Researcher: The target is a lysozyme inhibitor LprI family protein from an unclassified Microcoleus.

Target sequence: MAQQLNCDRPQGDVEVRACIRLRYELADKRLNDVYKQLIAKLSKEEKALLSESQLGWIKVRDNTCEFEVYRNRGGTGYQGFLNECLERMTKQRTAELEKYFKER

Starting minibinder: QRIAGLTRSQLAFLIRNAEGFAEGDDPDNQAAVFARLFELVQEAIRSGAEPEAIESLAADLLEGRPEPLQRRVMEIVREAIRSSQ

Structure prediction before any mutation:
């Protein structure tokens, strides 16, 4: 039987870091879902503008989080700090796209 | 995670959108995504990216996706690399 990840009670550092990664992955999935919903409402020109905005924002998120946690490189907490930064920025972007969606 | 300014998440975004437009039978928007993928890979190569690193990253992101999409994306990536050398 495969061992299940329990994020209500993670056991040890490995499971804690896995749960932090899962939180980011779920936030990223939500962003992608909201983006897909928004794109479907847009004209062709608006789709092109939002697509480029999203490509640029992805680079900003990735570089910003790498910068923020750079001093922690080589430490055991590095991946956790990185995933927490990615989750935070991803949730902020999702809220922005949700606002655009509601306004349309 | 980065290959000369190209990030894994940017490539994943384009692959995911191409798959979504295929599922929605939206070939015009899928073609636009493929054209953007081509340009982004060309830009990465011209900025010093290693061709093998881009191919490996794309293959990893395509794992488990429909074979026609995997084939088409890898064709585009390889053509962008060839056109940039």
């Amino acid at each position: 039987m495969a061992q299940q990840l329990n994020c209500d009670r993670p056991q040890g550092d490995v499971e804690v870091r896995a749960c932090i990664r899962l939180r980011y992955e779920l936030a990223d999935k939500r962003l992608n879902d909201v983006y897909k919903q928004l794109i479907a409402k847009l004209s062709k020109e608006e789709k092109a503008l939002l697509s480029e905005s999203q490509l640029g924002w992805i680079k900003v998120r990735d570089n910003t989080c790498e910068f923020e946690v750079y001093r922690n490189r080589g430490g055991t907490g590095y991946q956790g700090f990185l995933n927490e930064c990615l989750e935070r920025m991803t949730k902020q972007r999702t809220a922005e796209l949700e606002k655009y969606f509601k306004e349309r | 995670q980065r290959i000369a300014g190209l990030t894994r998440s940017q490539l994943a975004f384009l692959i995911r959108n191409a798959e979504g437009f295929a599922e929605g039978d939206d070939p015009d928007n899928q073609a636009a995504v493929f054209a953007r993928l081509f340009e982004l890979v060309q830009e990465a190569i011209r900025s010093g990216a290693e061709p093998e690193a881009i191919e490996s990253l794309a293959a990893d992101l395509l794992e488990g996706r429909p074979e026609p999409l995997q084939r088409r994306v890898m064709e585009i990536v390889r053509e962008a690399i060839r056109s940039s050398q």

Modeller: All structures and binding changes here are predicted, not measured.

Researcher: Is the binder's Asn29 to Tyr variant expected to keep, gain or lose binding?

Modeller: Likely to keep it. Asn29, in helix 2, only grazes target Lys47. Tyrosine packs against Lys47 and Ile39 and hydrogen-bonds to target Tyr35, yet these contacts bring no clear benefit. The starting design remains the template.

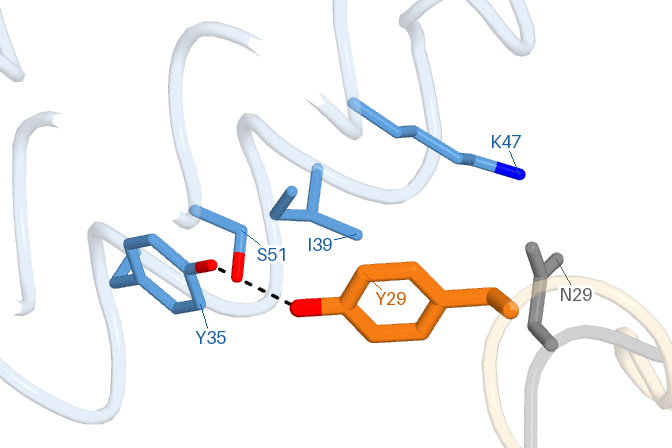
Asn29 to Tyr near target Tyr35, Ile39 and Lys47, with the old side chain gray, the new one orange and target residues blue. Only one of the repeated predictions is pictured each time, with dashes for its possible hydrogen bonds; the text follows the consensus of the predictions, so the two can differ.

Researcher: Does Gly24 to Gln in the binder damage the interface?

Modeller: No, it likely benefits binding. This helix 1 glycine has no lasting contact, whereas glutamine hydrogen-bonds to target Lys47. Binder Asn17 also engages target Tyr35 and Ser51, while binder Gln10 loses its bond to the target's Leu55 backbone. The gain may come from both the new reach and a resettled helix. This becomes the template.

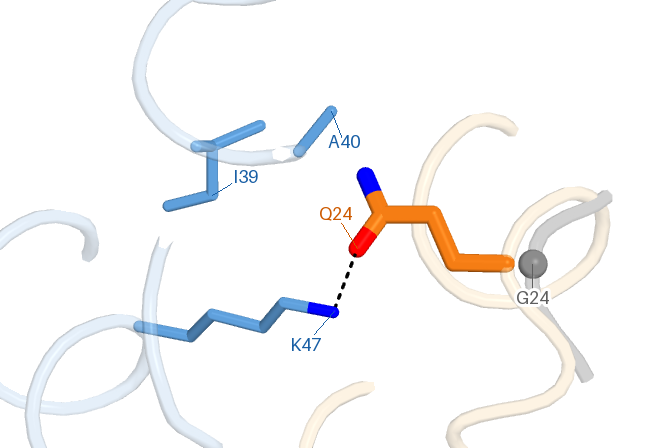
Gly24 to Gln near target Ile39, Ala40 and Lys47, with the old binder overlaid on the new pose.

Researcher: Should the Arg36 to Ala variant bind worse than the template?

Modeller: No, it should bind about the same. Binder Arg36, in helix 2, forms a salt bridge with target Glu52 and rests against Leu55. Alanine only brushes Leu55, so the bridge appears dispensable. The template keeps arginine.

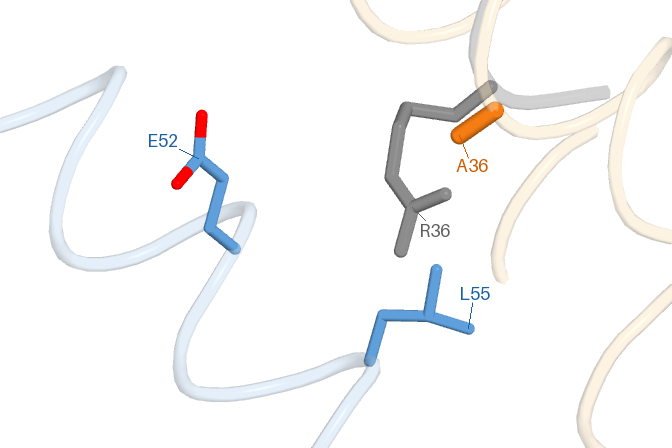
Arg36 to Ala beside target Glu52 and Leu55.

Researcher: Should I expect Phe21 to Val to boost binding?

Modeller: No, expect a steep decline. Binder Phe21, in helix 1, lies against target Ile39, Lys47 and Ser51. Valine holds none of them, and binder Asn17 loses target Tyr35. A short, branched side chain probably fits this patch poorly.

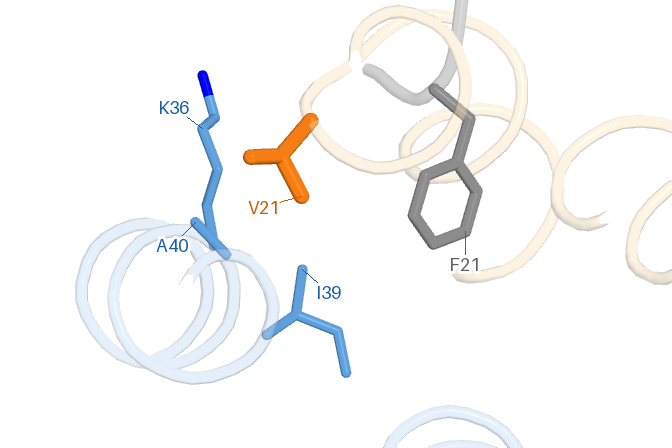
Phe21 to Val near target Lys36, Ile39 and Ala40, with the old binder overlaid on the new pose.

Researcher: Would Phe21 to Ile mature affinity?

Modeller: No, it is predicted to erode affinity sharply. Isoleucine also makes no lasting contact, and binder Asn17 and Gln24 lose target Tyr35 and Lys47, respectively. Hydrophobicity alone seems insufficient. Like valine, isoleucine branches at the beta carbon, which may suit this helical site badly.

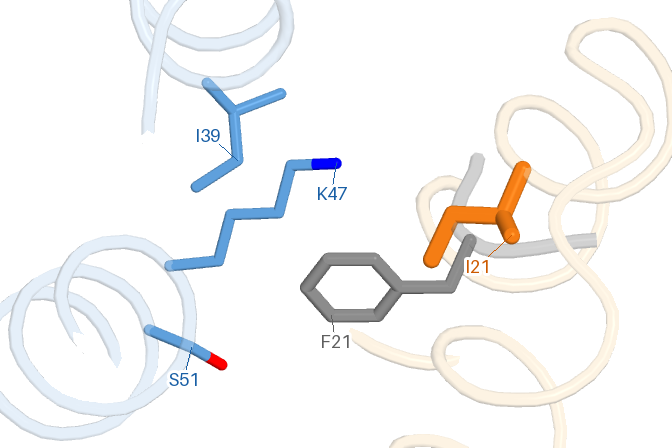
Phe21 to Ile beside target Ile39, Lys47 and Ser51.

Researcher: What is expected of the Ser9 to Trp variant?

Modeller: It is likely to keep its binding. Binder Ser9, early in helix 1, hydrogen-bonds to target Arg61. Tryptophan trades that for packing against target Tyr24, so there seems to be room for bulk but no reward. Serine stays.

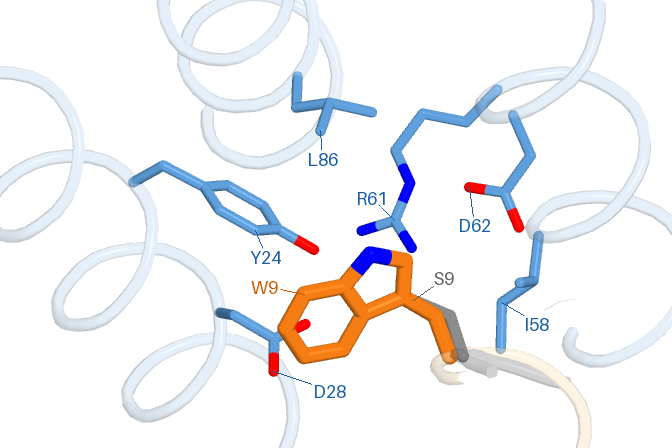
Ser9 to Trp near target Tyr24, Ile58, Arg61 and Asp62.

Researcher: Does Phe13 to Tyr harm the interface?

Modeller: No, binding likely holds. Binder Phe13, in helix 1, sits against target Tyr35, Gln54, Leu55 and Ile58. Tyrosine preserves this and adds hydrogen bonds to Tyr35 and Ser51, which may merely repay the cost of taking its hydroxyl out of water. The template is unchanged.

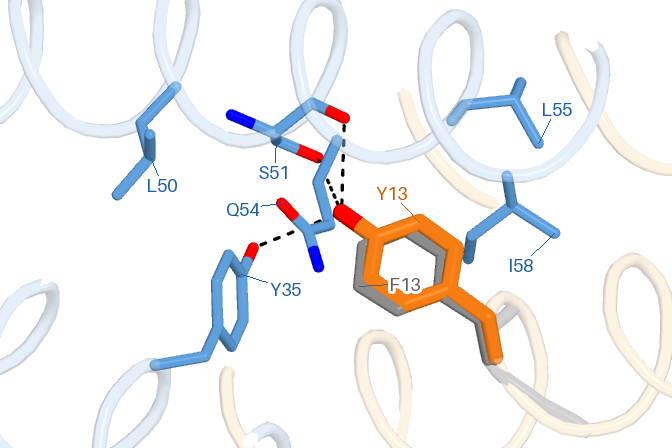
Phe13 to Tyr among target Tyr35, Ser51, Gln54, Leu55 and Ile58.

Researcher: Should the binder's Arg36 to Lys variant fall behind the template?

Modeller: No, it should be about level. Lysine retains the salt bridge to target Glu52 and the packing against Leu55. With alanine also tolerated, this position looks permissive, and arginine stays.

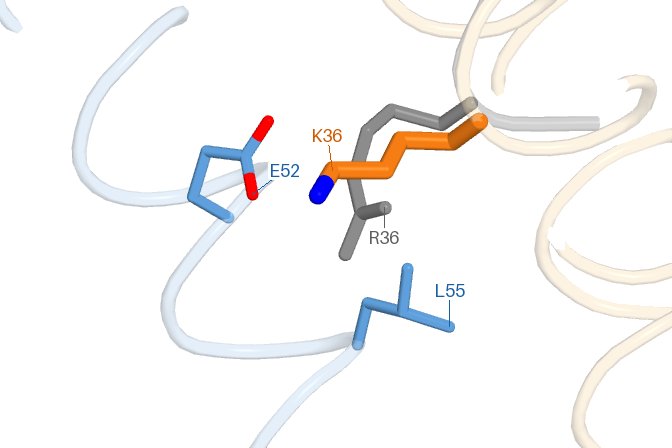
Arg36 to Lys beside target Glu52 and Leu55.

Researcher: Is a boost likely from Arg16 to Gln?

Modeller: No, expect little change. Binder Arg16, in helix 1, both hydrogen-bonds to and leans on target Asn32. Glutamine keeps only the bond, suggesting the positive charge is unnecessary. The mutation is not adopted.

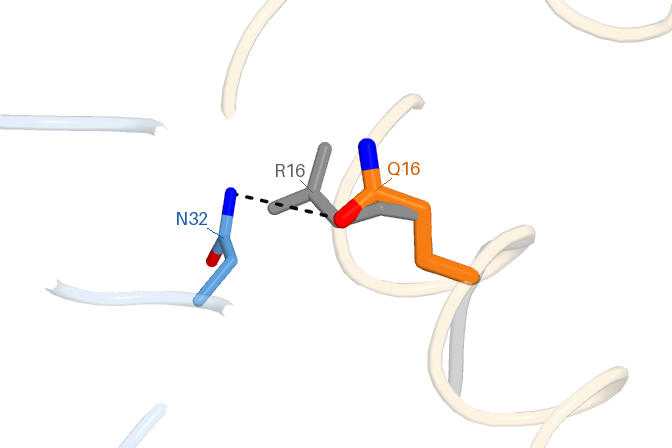
Arg16 to Gln beside target Asn32.

Researcher: Would Arg16 to Asn raise affinity?

Modeller: No, predicted affinity stays flat, so the template stands. The shorter asparagine lets go of target Asn32 altogether. Elsewhere, binder Arg2 gains a bond to the target's Asp62 backbone and binder Leu40 leaves target Leu55. The Asn32 contact seems to matter little.

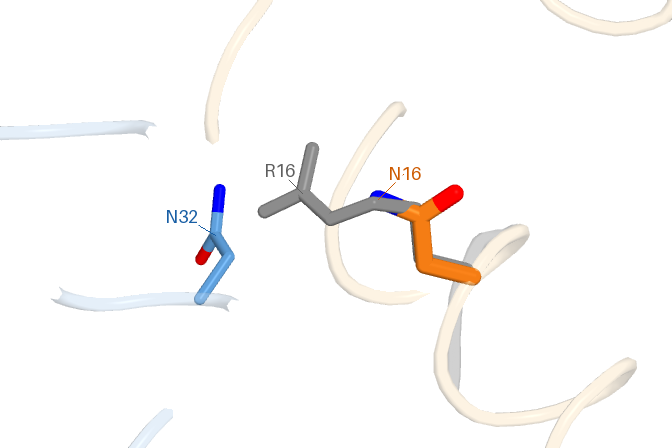
Arg16 to Asn near target Asn32.

Researcher: Does the Phe21 to Leu variant keep, gain or lose binding?

Modeller: It likely keeps it, though it does not replace the template. Leucine only skims target Ile39 and Lys47, but binder Asn17 holds its contacts, binder Gln24 packs against target Ala40, and binder Asp26 pairs with Lys47. Branching farther from the backbone than valine or isoleucine, leucine may better preserve the arrangement around it.

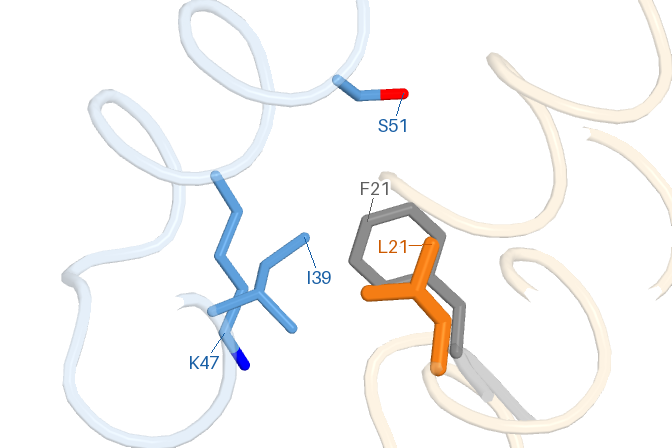
Phe21 to Leu beside target Ile39, Lys47 and Ser51.

Researcher: Does Phe13 to Ile damage the interface?

Modeller: Yes, binding likely suffers. Isoleucine meets the same target residues as the ring, but binder Asn17 loses target Ser51, binder Glu23 loses its salt bridge to target Lys36, and binder Arg36 leaves target Leu55. Since tyrosine is tolerated, an aromatic ring may seat the helix better.

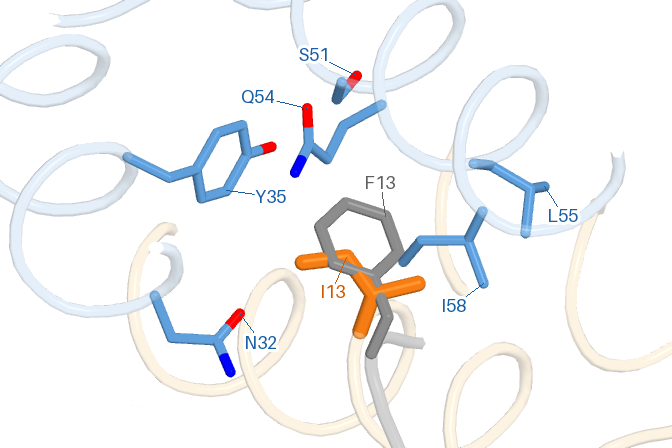
Phe13 to Ile among target Tyr35, Gln54, Leu55 and Ile58.

Researcher: Should the Asn17 to Trp variant bind worse than the template?

Modeller: Yes, it is predicted to be much worse. Binder Asn17, in helix 1, hydrogen-bonds to target Tyr35 and Ser51. Tryptophan abandons both to lie against target Ile39, while binder Phe21 loses Ile39 and Lys47. The large ring probably crowds out its neighbour.

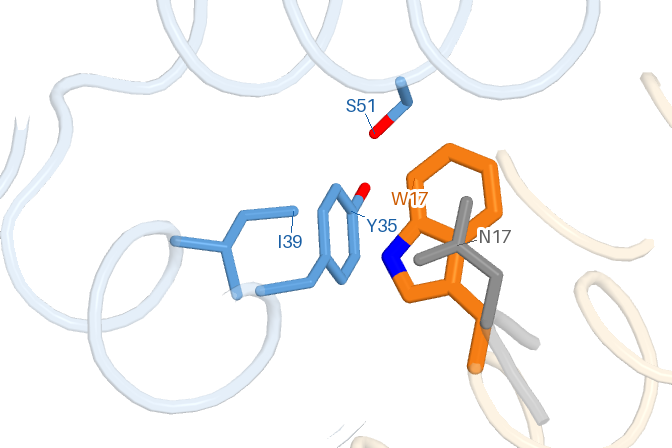
Asn17 to Trp near target Tyr35, Ile39 and Ser51.

Researcher: Should I expect stronger binding from Ser9 to Gln?

Modeller: No, expect much the same. Glutamine gives up the hydrogen bond to target Arg61 and makes only glancing contacts nearby, again suggesting that bond is optional. Serine stays.

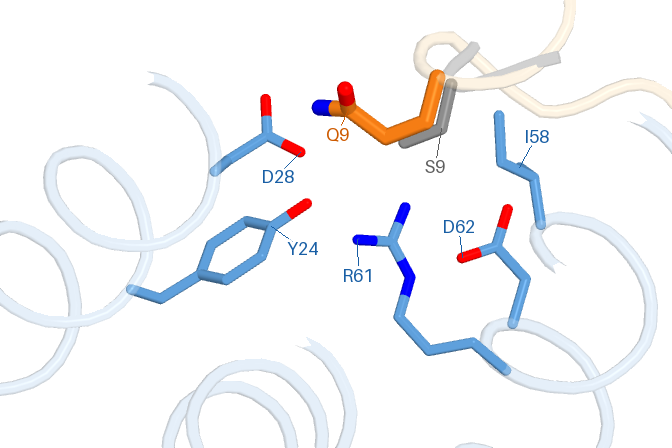
Ser9 to Gln near target Tyr24, Asp28, Ile58, Arg61 and Asp62.

Researcher: Would Ser9 to Asn be an affinity-maturing mutation?

Modeller: No, computed affinity stays level. Asparagine switches the hydrogen bond from target Arg61 to Asp62 and nestles against that residue. One polar partner seems as good as another here, and the template is unchanged.

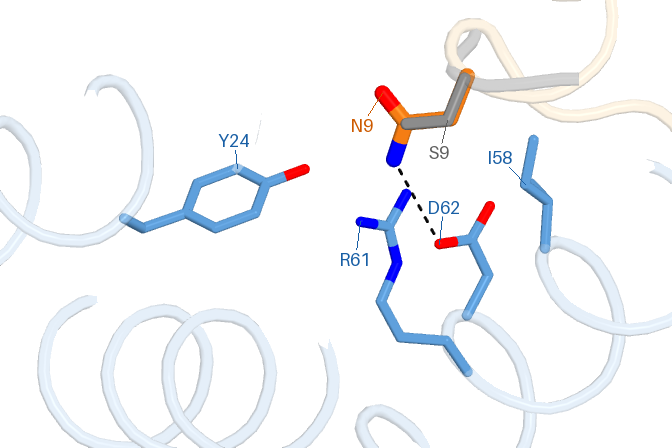
Ser9 to Asn near target Arg61 and Asp62.

Researcher: How is the Phe21 to Gln variant expected to fare?

Modeller: It is likely to lose a great deal of binding. Glutamine scarcely reaches target Ile39, and binder Asn17, Gln24 and Asn29 lose hydrogen bonds to target Ser51, Lys47 and the Lys44 backbone, respectively. Glutamine is close to leucine in size, so its polarity is the probable problem.

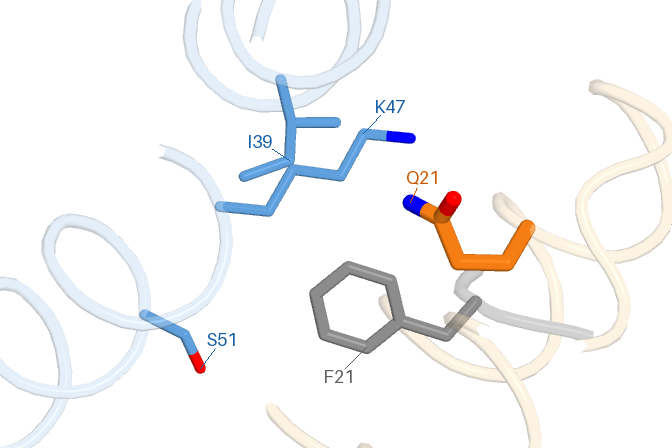
Phe21 to Gln beside target Ile39, Lys47 and Ser51.

Researcher: Does Gln24 to Asp in the binder hurt the interface?

Modeller: Yes, binding likely weakens. Aspartate could in principle pair with target Lys47, but it makes no lasting contact, and binder Asn17 loses target Tyr35 and Ser51. This resembles the glycine design, suggesting that reach matters more than complementary charge.

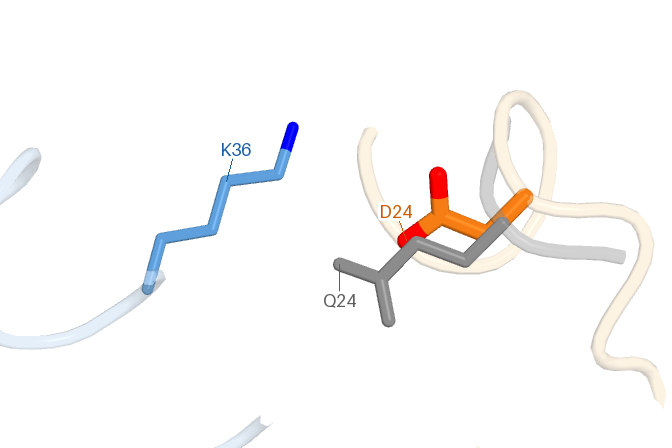
Gln24 to Asp near target Lys36, with the old binder overlaid on the new pose.

Researcher: Should the Gly20 to Ile variant bind worse than the template?

Modeller: No, it should bind better. Binder Gly20, in helix 1, has no stable contact, while isoleucine packs against target Tyr35 and Lys36. It probably fills a gap beside the aromatic ring and the lysine's hydrocarbon stem, and replacing glycine may also steady the helix. This becomes the template.

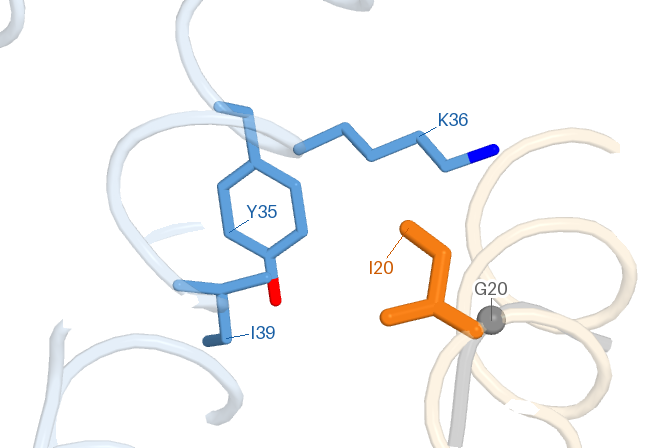
Gly20 to Ile near target Tyr35, Lys36 and Ile39.

Researcher: Should I expect Thr7 to Ser to boost binding?

Modeller: No, expect no real change. Binder Thr7, in the loop before helix 1, hydrogen-bonds to and packs against target Asp62, which serine hardly touches. Binder Arg2 also loses target Asn63, but binder Gln10 gains contacts with target Leu55 and Ile58, perhaps compensating. Threonine stays.

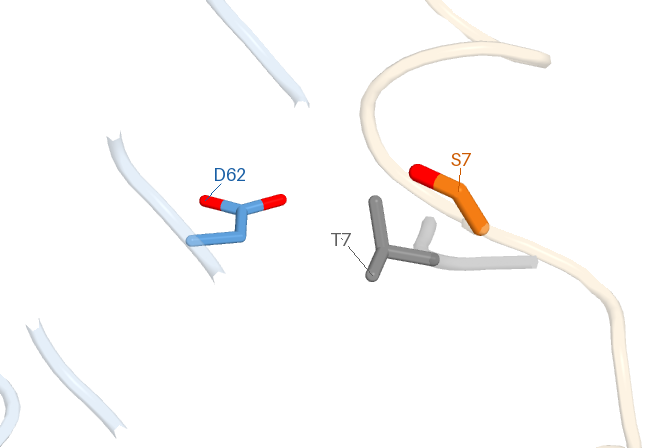
Thr7 to Ser beside target Asp62.

Researcher: Which design is best overall?

Modeller: The one carrying Gly24 to Gln and Gly20 to Ile. It is predicted to bind far better than the starting design, with a confidently modelled interface.

Final sequence: QRIAGLTRSQLAFLIRNAEIFAEQDDPDNQAAVFARLFELVQEAIRSGAEPEAIESLAADLLEGRPEPLQRRVMEIVREAIRSSQ

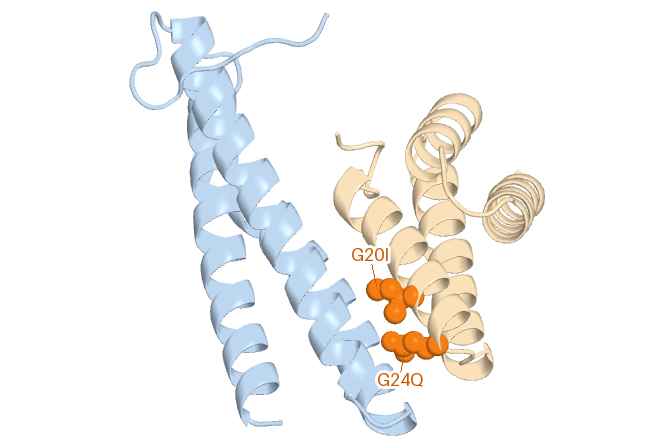
The final complex, with the target pale blue, the binder pale orange and the side chains at mutated positions 20 and 24 as orange spheres.

Researcher: What does this target want from a binder?

Modeller: The predictions favor a closely fitted helix 1, carried by binder positions 13, 17, 20, 21 and 24. Position 13 prefers an aromatic ring against target Tyr35, Gln54, Leu55 and Ile58. A compact polar asparagine at 17 links target Tyr35 and Ser51, and hydrophobic isoleucine at 20 covers target Tyr35 and Lys36. Position 21 suits phenylalanine or leucine beside target Ile39, and 24 suits glutamine, long enough to reach target Lys47.

They disfavor isoleucine at 13, tryptophan at 17, beta-branched residues or glutamine at 21, aspartate at 24, and leaving glycine at 20 or 24. Binder positions 7, 9, 16, 29 and 36 tolerate the mutations tried, but none of those improves predicted binding, even when it adds contacts.